Mutational analysis of an antibody Fv designed against a DUF3168 domain-containing protein

Target, a DUF3168 domain-containing protein: MKYPDQEIHDEIYKIVSQLGYRVFTFLPKEGTKYPFIVIGDTHLLPTATKSFLIGEVALNIHVWSDMTSRKKVSDIIHSLLHSFSKIRRIDERQWSMKLGSDSQIIKDNSTDEQLYHGIISVNFKFIG

Starting Fv: VH: QITLKESGPTLVKPTQTLTLTCTFSGFSLTEDGTVVSWIRQPPGKALEWLASINWVDFNDYNPSLKSRLTVTKDTSKNQVVLTMTNMDPVDTATYYCARSEYRQLDYWGQGTLVTVSS VL: DIQMTQSPSSLSTSVGDRVTITCRASQDIMSFLAWYQQKPGKAPKLLIYDADKLESGVASRFSGSGSGTDFTFTISSLQPEDVATYFCQQLYGPDKTFGQGTKLEIK

Predicted starting complex, target first:
Amino acid sequence: MKYPDQEIHDEIYKIVSQLGYRVFTFLPKEGTKYPFIVIGDTHLLPTATKSFLIGEVALNIHVWSDMTSRKKVSDIIHSLLHSFSKIRRIDERQWSMKLGSDSQIIKDNSTDEQLYHGIISVNFKFIG
Amino acid sequence: QITLKESGPTLVKPTQTLTLTCTFSGFSLTEDGTVVSWIRQPPGKALEWLASINWVDFNDYNPSLKSRLTVTKDTSKNQVVLTMTNMDPVDTATYYCARSEYRQLDYWGQGTLVTVSS
Amino acid sequence: DIQMTQSPSSLSTSVGDRVTITCRASQDIMSFLAWYQQKPGKAPKLLIYDADKLESGVASRFSGSGSGTDFTFTISSLQPEDVATYFCQQLYGPDKTFGQGTKLEIK
Repeated sequence: MKYPDQEIHDEIYKIVSQLGYRVFTFLPKEGTKYPFIVIGDTHLLPTATKSFLIGEVALNIHVWSDMTSRKKVSDIIHSLLHSFSKIRRIDERQWSMKLGSDSQIIKDNSTDEQLYHGIISVNFKFIG
Repeated sequence: QITLKESGPTLVKPTQTLTLTCTFSGFSLTEDGTVVSWIRQPPGKALEWLASINWVDFNDYNPSLKSRLTVTKDTSKNQVVLTMTNMDPVDTATYYCARSEYRQLDYWGQGTLVTVSS
Repeated sequence: DIQMTQSPSSLSTSVGDRVTITCRASQDIMSFLAWYQQKPGKAPKLLIYDADKLESGVASRFSGSGSGTDFTFTISSLQPEDVATYFCQQLYGPDKTFGQGTKLEIK
């Protein structure tokens, strides 16, 4: 059985892939077609009980796009948040997305290429 | 009943462009989580994923073929169209369209054989 | 690119026998693997998703297991209608590659 941080990370990756999006766990090499999605690192905050583990996992999801369509980035973000909000159970563990998860779209000028950078900040509670 | 059917030419000459249409019923490509994909199978060989398009008009392509492929949709007609440029005899295959909804490809069309020869 | 290697390429066995088919991925694909059945002249049919989950309406004699790089598909007791070619597909990488297939026949 996976630890909670690995379990939710793998489930998020699977959901994004099943939605038909290009998804990576590391920033892909130059030349990768926009838009694409990168699953960020997880942060696990466990609380042990006598019988089972509970806690939270936080992570960021990154949507990278060129400047051709801010709307497409927004649509991807909305679809991801909608899908993540439906997560209730993975194997024997219960999950829910916390209220207060958020998103933003920023312009990234850190390279010669101007980009839209969507950032989704999500927290999940788990029991089990 | 979810069904998909591929239509288009069965014979194409080398260098020509192939256009295939997937017409489906029992679902709409406006429904959350829905993806339509194109897959081909050369005679006696492995299946090869070509392209997909989802309900928010995001499309994706097999990296080895992306310069030759275009996929579009017409949701009012329940159709997805694949265009593949610069056809070659090695592209002879049965071409399938298939659907997924938050899962792997669960409904497939019957396929159409496309032969590429002079 | 992620290569999927299926073994064996063909298999001939008797009704009632246990059948085992393997897929090996060239890199870790987590559990993002599906198994399909393709009967002669027909389109593939999804049997197993997420490596070990049985698709609705599929007979319980079919099962899958594994994660990472090594995956197994099993028919617990072969039936005559199970004569087909079986394929795995990885859904982790950008090319979504299929295994080359395993042709299953009855002796």

HC and LC denote the binder's heavy and light chains, numbered sequentially along the sequences shown. The site combines target helices with the loop carrying target Gly20, Tyr21 and Arg22. In the starting design, which is the first lead, HC CDR-H2 covers this loop, several HC residues converge on target Leu19, and the LC meets the helix bearing target Tyr13, Lys14 and Ser17. None of these binders has been made or assayed; all structures and binding effects are predictions.

(1) The predicted affinity conferred by HC p.Gly33Leu + HC p.Tyr102Phe falls far short of that of the starting design. HC Gly33 in CDR-H1 originally grazes target Leu19, and HC Tyr102 in CDR-H3 rests against the same residue. The variant cannot be placed reliably on the target. Leucine may crowd a position that had no side chain, but its effect cannot be separated from the loss of the tyrosine hydroxyl.

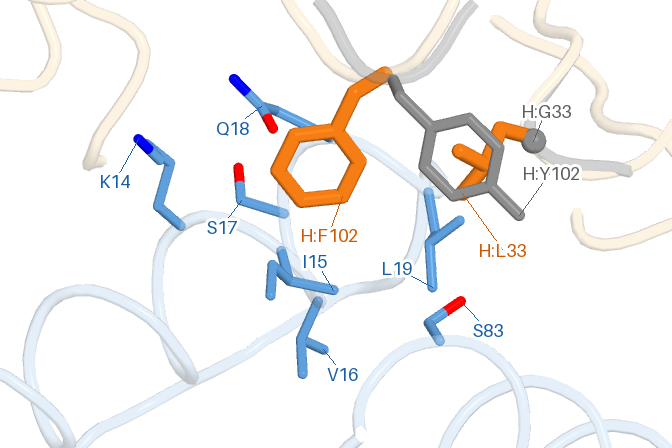
HC p.Gly33Leu + HC p.Tyr102Phe overlaid on the earlier pose, with old side chains in gray, new ones in orange, and target residues including Gln18, Leu19 and Ser83 in blue. Dashes in these pictures mark polar contacts in a single prediction; only those that persist from model to model count as bonds in the text.

(2) With HC p.Tyr102Arg + HC p.Arg103Lys, the modelled hold on the target tightens. HC Arg102 preserves the packing against target Leu19 and adds a hydrogen bond to target Ser83, despite approaching the like-charged target Lys86. HC Lys103, like the arginine before it, only brushes target Gln18, which gains a hydrogen bond from LC Asp50. The new bonds plausibly outweigh the repulsion, although neither mutation is isolated. Both are carried forward.

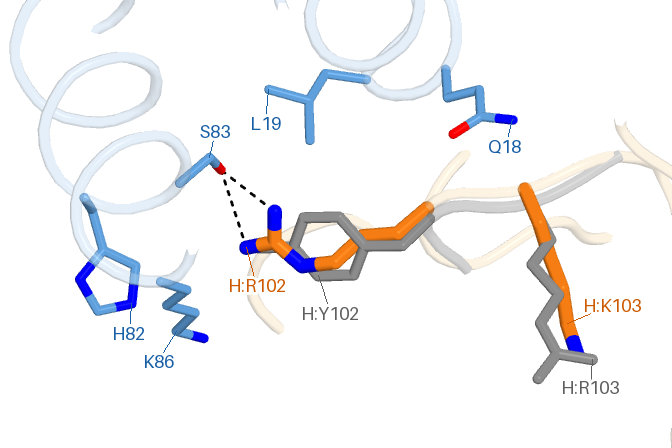
HC p.Tyr102Arg + HC p.Arg103Lys with target Gln18, Leu19, Ser83 and Lys86.

(3) Modelling HC p.Trp55Phe + HC p.Phe58Asn suggests much poorer binding. In the current lead, HC Trp55 lies against target Leu19 and Ser79, while HC Phe58 nestles among target Gly20, Tyr21, Arg22, Pro35 and Ile76. No dependable binding mode emerges for the variant. A small polar amide seems ill suited to that largely nonpolar patch, but this pairing does not show which CDR-H2 change is responsible.

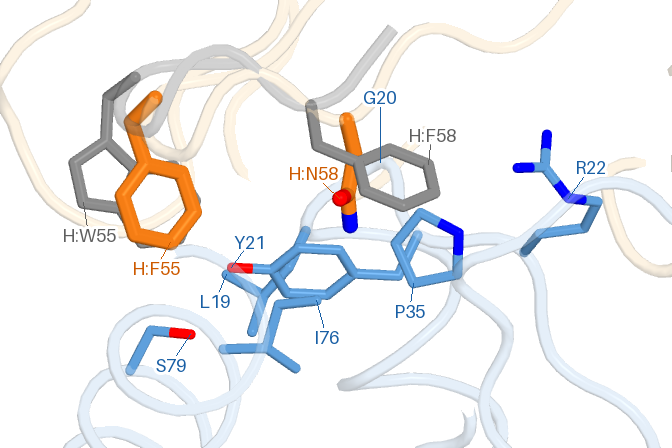
HC p.Trp55Phe + HC p.Phe58Asn overlaid on the earlier pose, with target Leu19, Tyr21, Pro35, Ile76 and Ser79.

(4) The HC p.Ser52His + HC p.Asn54Met + HC p.Asp57Gln variant's affinity is expected to sink far below that of the current lead. Before mutation, HC Asn54 hydrogen-bonds to the backbone of target Leu19, while HC Ser52 and HC Asp57 lightly touch target Gly20 and Lys72, respectively. The new contacts are uncertain. Methionine cannot reproduce the amide's hydrogen bond, and the larger side chains may together crowd CDR-H2.

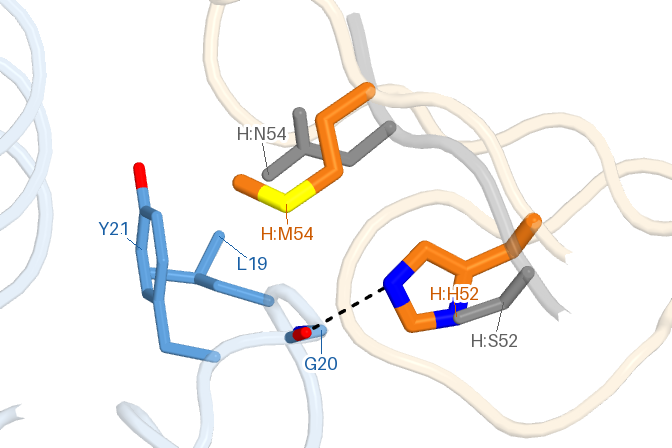
HC p.Ser52His + HC p.Asn54Met with target Leu19, Gly20 and Tyr21.

(5) Relative to the current lead, HC p.Asp32Ala is predicted to bind far worse. HC Asp32 makes only marginal contact with target His82 and Lys86, yet the alanine variant has no well-defined pose. The contacts do not explain so large a loss. One possibility is that the carboxylate offsets the neighboring positive charges of target Lys86 and HC Arg102.

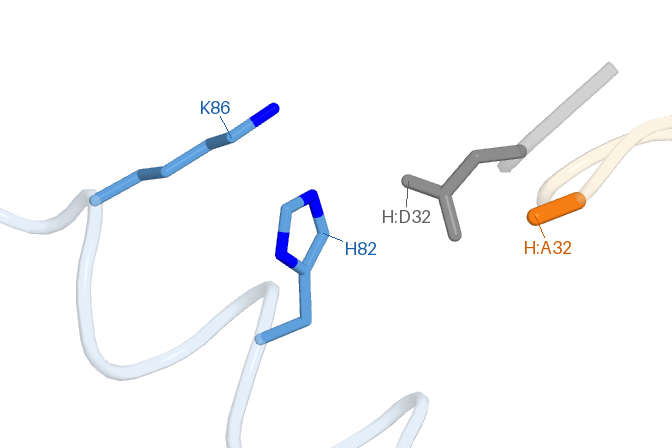
HC p.Asp32Ala with target His82 and Lys86.

(6) HC p.Trp55Ser + HC p.Asp60Glu versus the current lead: much weaker predicted binding. HC Trp55 covers target Leu19 and Ser79 in the lead, and HC Asp60 sits against target Arg22 in a salt bridge. The variant's placement is unresolved. Serine removes most of the packing surface and glutamate moves the charge outward, so either could contribute.

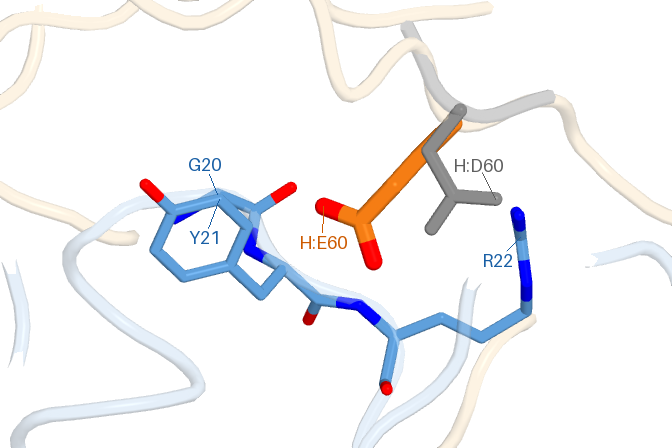
HC p.Asp60Glu overlaid on the earlier pose, with target Gly20, Tyr21 and Arg22.

(7) The computed affinity conferred by HC p.Val56Ile + HC p.Phe58Asn + LC p.Leu91Ala trails that of the current lead by a wide margin. In the lead, HC Val56 and HC Phe58 both contact target Tyr21, and LC Leu91 makes a backbone hydrogen bond to target Ser17. The variant yields no trustworthy complex. Loss of the HC Phe58 ring, shared with variant 3, is a plausible but unproven cause.

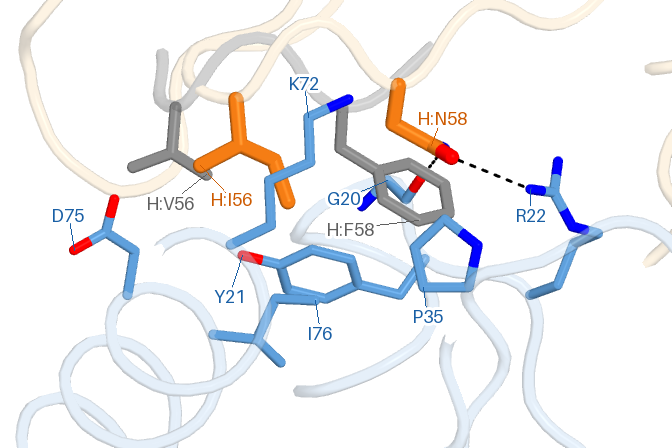
HC p.Val56Ile + HC p.Phe58Asn with target Tyr21, Arg22, Pro35, Asp75 and Ile76.

(8) With HC p.Asp60Glu alone, the predicted hold on the target loosens sharply. The lead's salt bridge to target Arg22 gives way to an uncertain pose. Because the charge is conserved, the likely problem is geometry: an extra methylene may misalign the carboxylate with the guanidinium group. This mutation could account for variant 6, leaving the effect of HC Ser55 unknown.

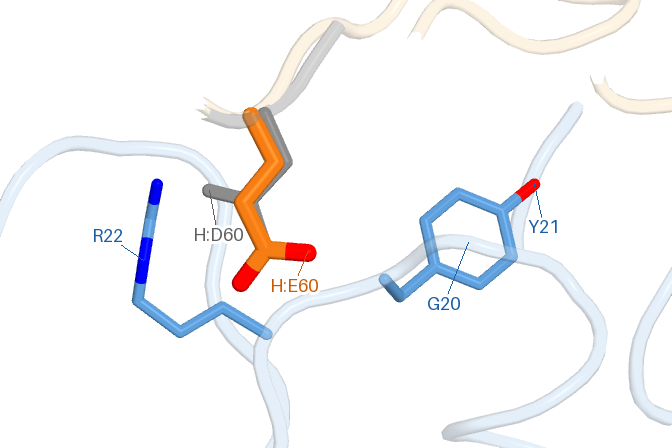
HC p.Asp60Glu with target Gly20, Tyr21 and Arg22.

(9) Modelling LC p.Leu91Phe suggests better binding to the target. This CDR-L3 position keeps its backbone hydrogen bond to target Ser17 and now also packs against target Gln18. The broad aromatic ring probably covers helix surface that leucine leaves open. The variant becomes the current lead.

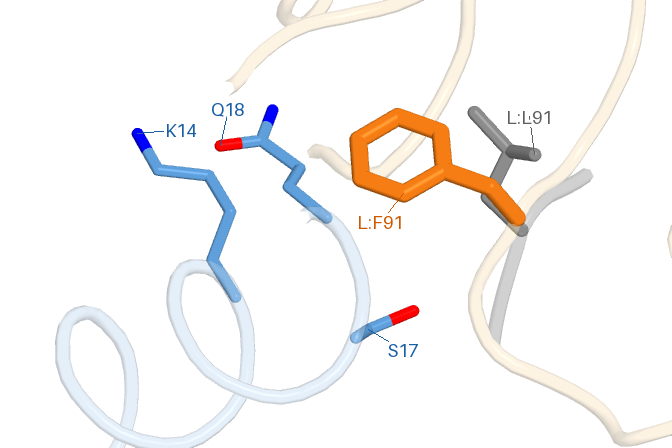
LC p.Leu91Phe with target Lys14, Ser17 and Gln18.

(10) The HC p.Trp55Phe variant's affinity is expected to rise above that of the current lead. Phenylalanine contacts target Leu19 and Ser79 just as tryptophan does, so the contacts do not explain the gain, although the smaller ring may fit more easily. The mutation is retained. Its benefit here points further toward HC p.Phe58Asn as the liability in variant 3.

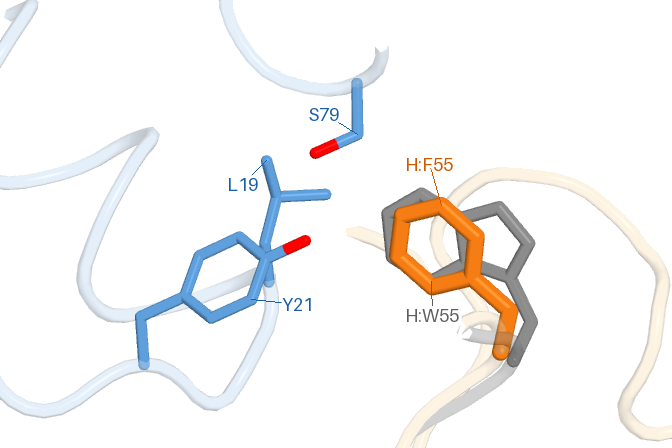
HC p.Trp55Phe with target Leu19, Tyr21 and Ser79.

(11) Relative to the current lead, HC p.Ser52Asp + HC p.Phe58Asn + HC p.Arg102Lys is predicted to bind far worse. In the lead, HC Ser52 skims target Gly20, HC Phe58 occupies the patch around target Tyr21, and HC Arg102 hydrogen-bonds to target Ser83. The variant's contacts cannot be assigned. Removing the ring again accompanies a large loss, though the added acid or the shorter lysine may share responsibility.

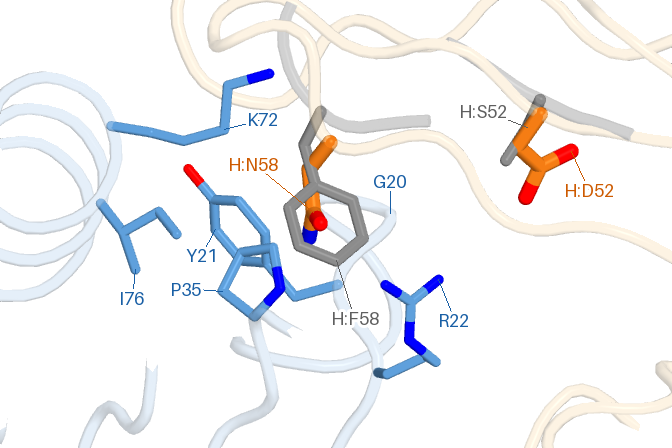
HC p.Ser52Asp + HC p.Phe58Asn overlaid on the earlier pose, with target Gly20, Tyr21, Arg22, Pro35 and Ile76.

(12) HC p.Asp32Glu + HC p.Asn59Glu + LC p.Phe32Thr versus the current lead: stronger predicted binding. HC Asp32 forms a salt bridge with target Lys86 in the lead, whereas the longer HC Glu32 packs against target Ser79 and His82 and hydrogen-bonds to the latter. HC Glu59 keeps the backbone hydrogen bond to target Arg22. LC Thr32 still contacts target Lys14 but gives up target Tyr13, which LC Met30 now reaches. LC Phe91 gains contact with target Lys14, and HC Val35 replaces HC Phe58 against target Gly20. The gain may reflect this distributed repacking, and no single mutation can be credited. All three are carried forward.

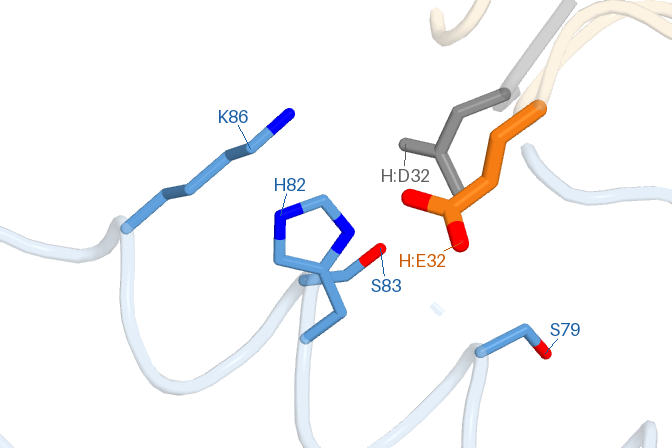
HC p.Asp32Glu with target Ser79, His82, Ser83 and Lys86.

(13) The predicted affinity conferred by HC p.Val56Ile + HC p.Arg102Tyr + LC p.Tyr92Lys roughly equals that of the current lead. HC Ile56 adds target Ile76 to the existing contacts with target Tyr21 and Asp75. HC Tyr102 stays on target Leu19, loses the bond to target Ser83, and replaces the like-charge approach to target Lys86 with a hydrogen bond. LC Lys92 preserves the contacts with target Tyr13, and LC Lys53 no longer lies close to target Lys14. Gains and losses may cancel, and the lead is unchanged.

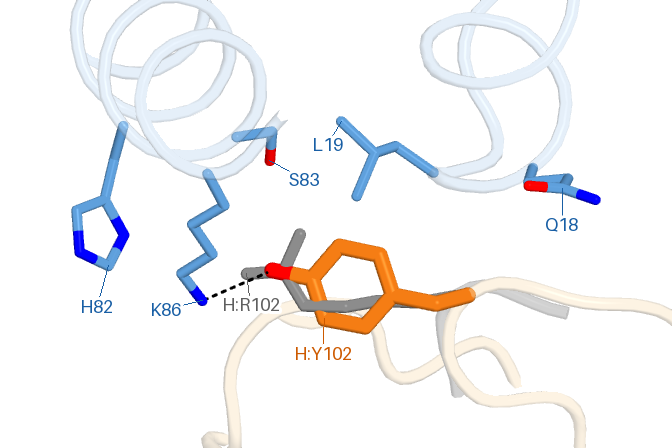
HC p.Arg102Tyr with target Leu19, Ser83 and Lys86.

(14) With LC p.Tyr92Lys alone, the modelled hold on the target is essentially unchanged. Both residues rest against target Tyr13 and make a backbone hydrogen bond to it. That bond needs no particular side chain, and the methylenes of lysine apparently substitute for the ring. The mutation is not adopted.

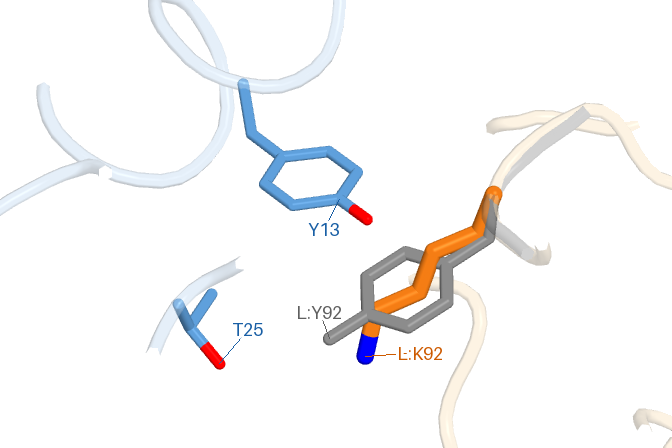
LC p.Tyr92Lys with target Tyr13 and Thr25.

The best design overall is variant 12, which has a confidently modelled interface and is predicted to bind far better than the start. It carries HC p.Asp32Glu + p.Trp55Phe + p.Asn59Glu + p.Tyr102Arg + p.Arg103Lys, together with LC p.Phe32Thr + p.Leu91Phe.

Final Fv: VH: QITLKESGPTLVKPTQTLTLTCTFSGFSLTEEGTVVSWIRQPPGKALEWLASINFVDFEDYNPSLKSRLTVTKDTSKNQVVLTMTNMDPVDTATYYCARSERKQLDYWGQGTLVTVSS VL: DIQMTQSPSSLSTSVGDRVTITCRASQDIMSTLAWYQQKPGKAPKLLIYDADKLESGVASRFSGSGSGTDFTFTISSLQPEDVATYFCQQFYGPDKTFGQGTKLEIK

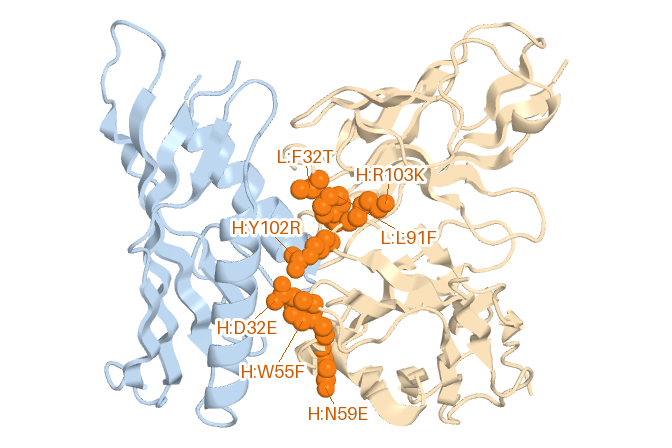
The final complex, with the target in pale blue, the binder in pale orange, and side chains that differ from the start as orange spheres.

The predictions favor an interface built around CDR-H2, with HC Phe55 on target Leu19 and Ser79, HC Phe58 against target Tyr21, Pro35 and Ile76, the HC Asn54 amide at the backbone of target Leu19, and the short acid HC Asp60 paired with target Arg22. On either side, they favor an acid at HC 32 near target His82 and Lys86, and an aromatic ring at LC 91 against target Gln18. HC 102 appears to suit arginine or tyrosine, which both combine packing with hydrogen bonding, and LC 92 accepts tyrosine or lysine. The predictions disfavor lengthening HC Asp60 or trimming HC 32 to alanine. On the weaker evidence of combined mutations, they also disfavor asparagine at HC 58 and larger side chains at HC 33, 52 and 54.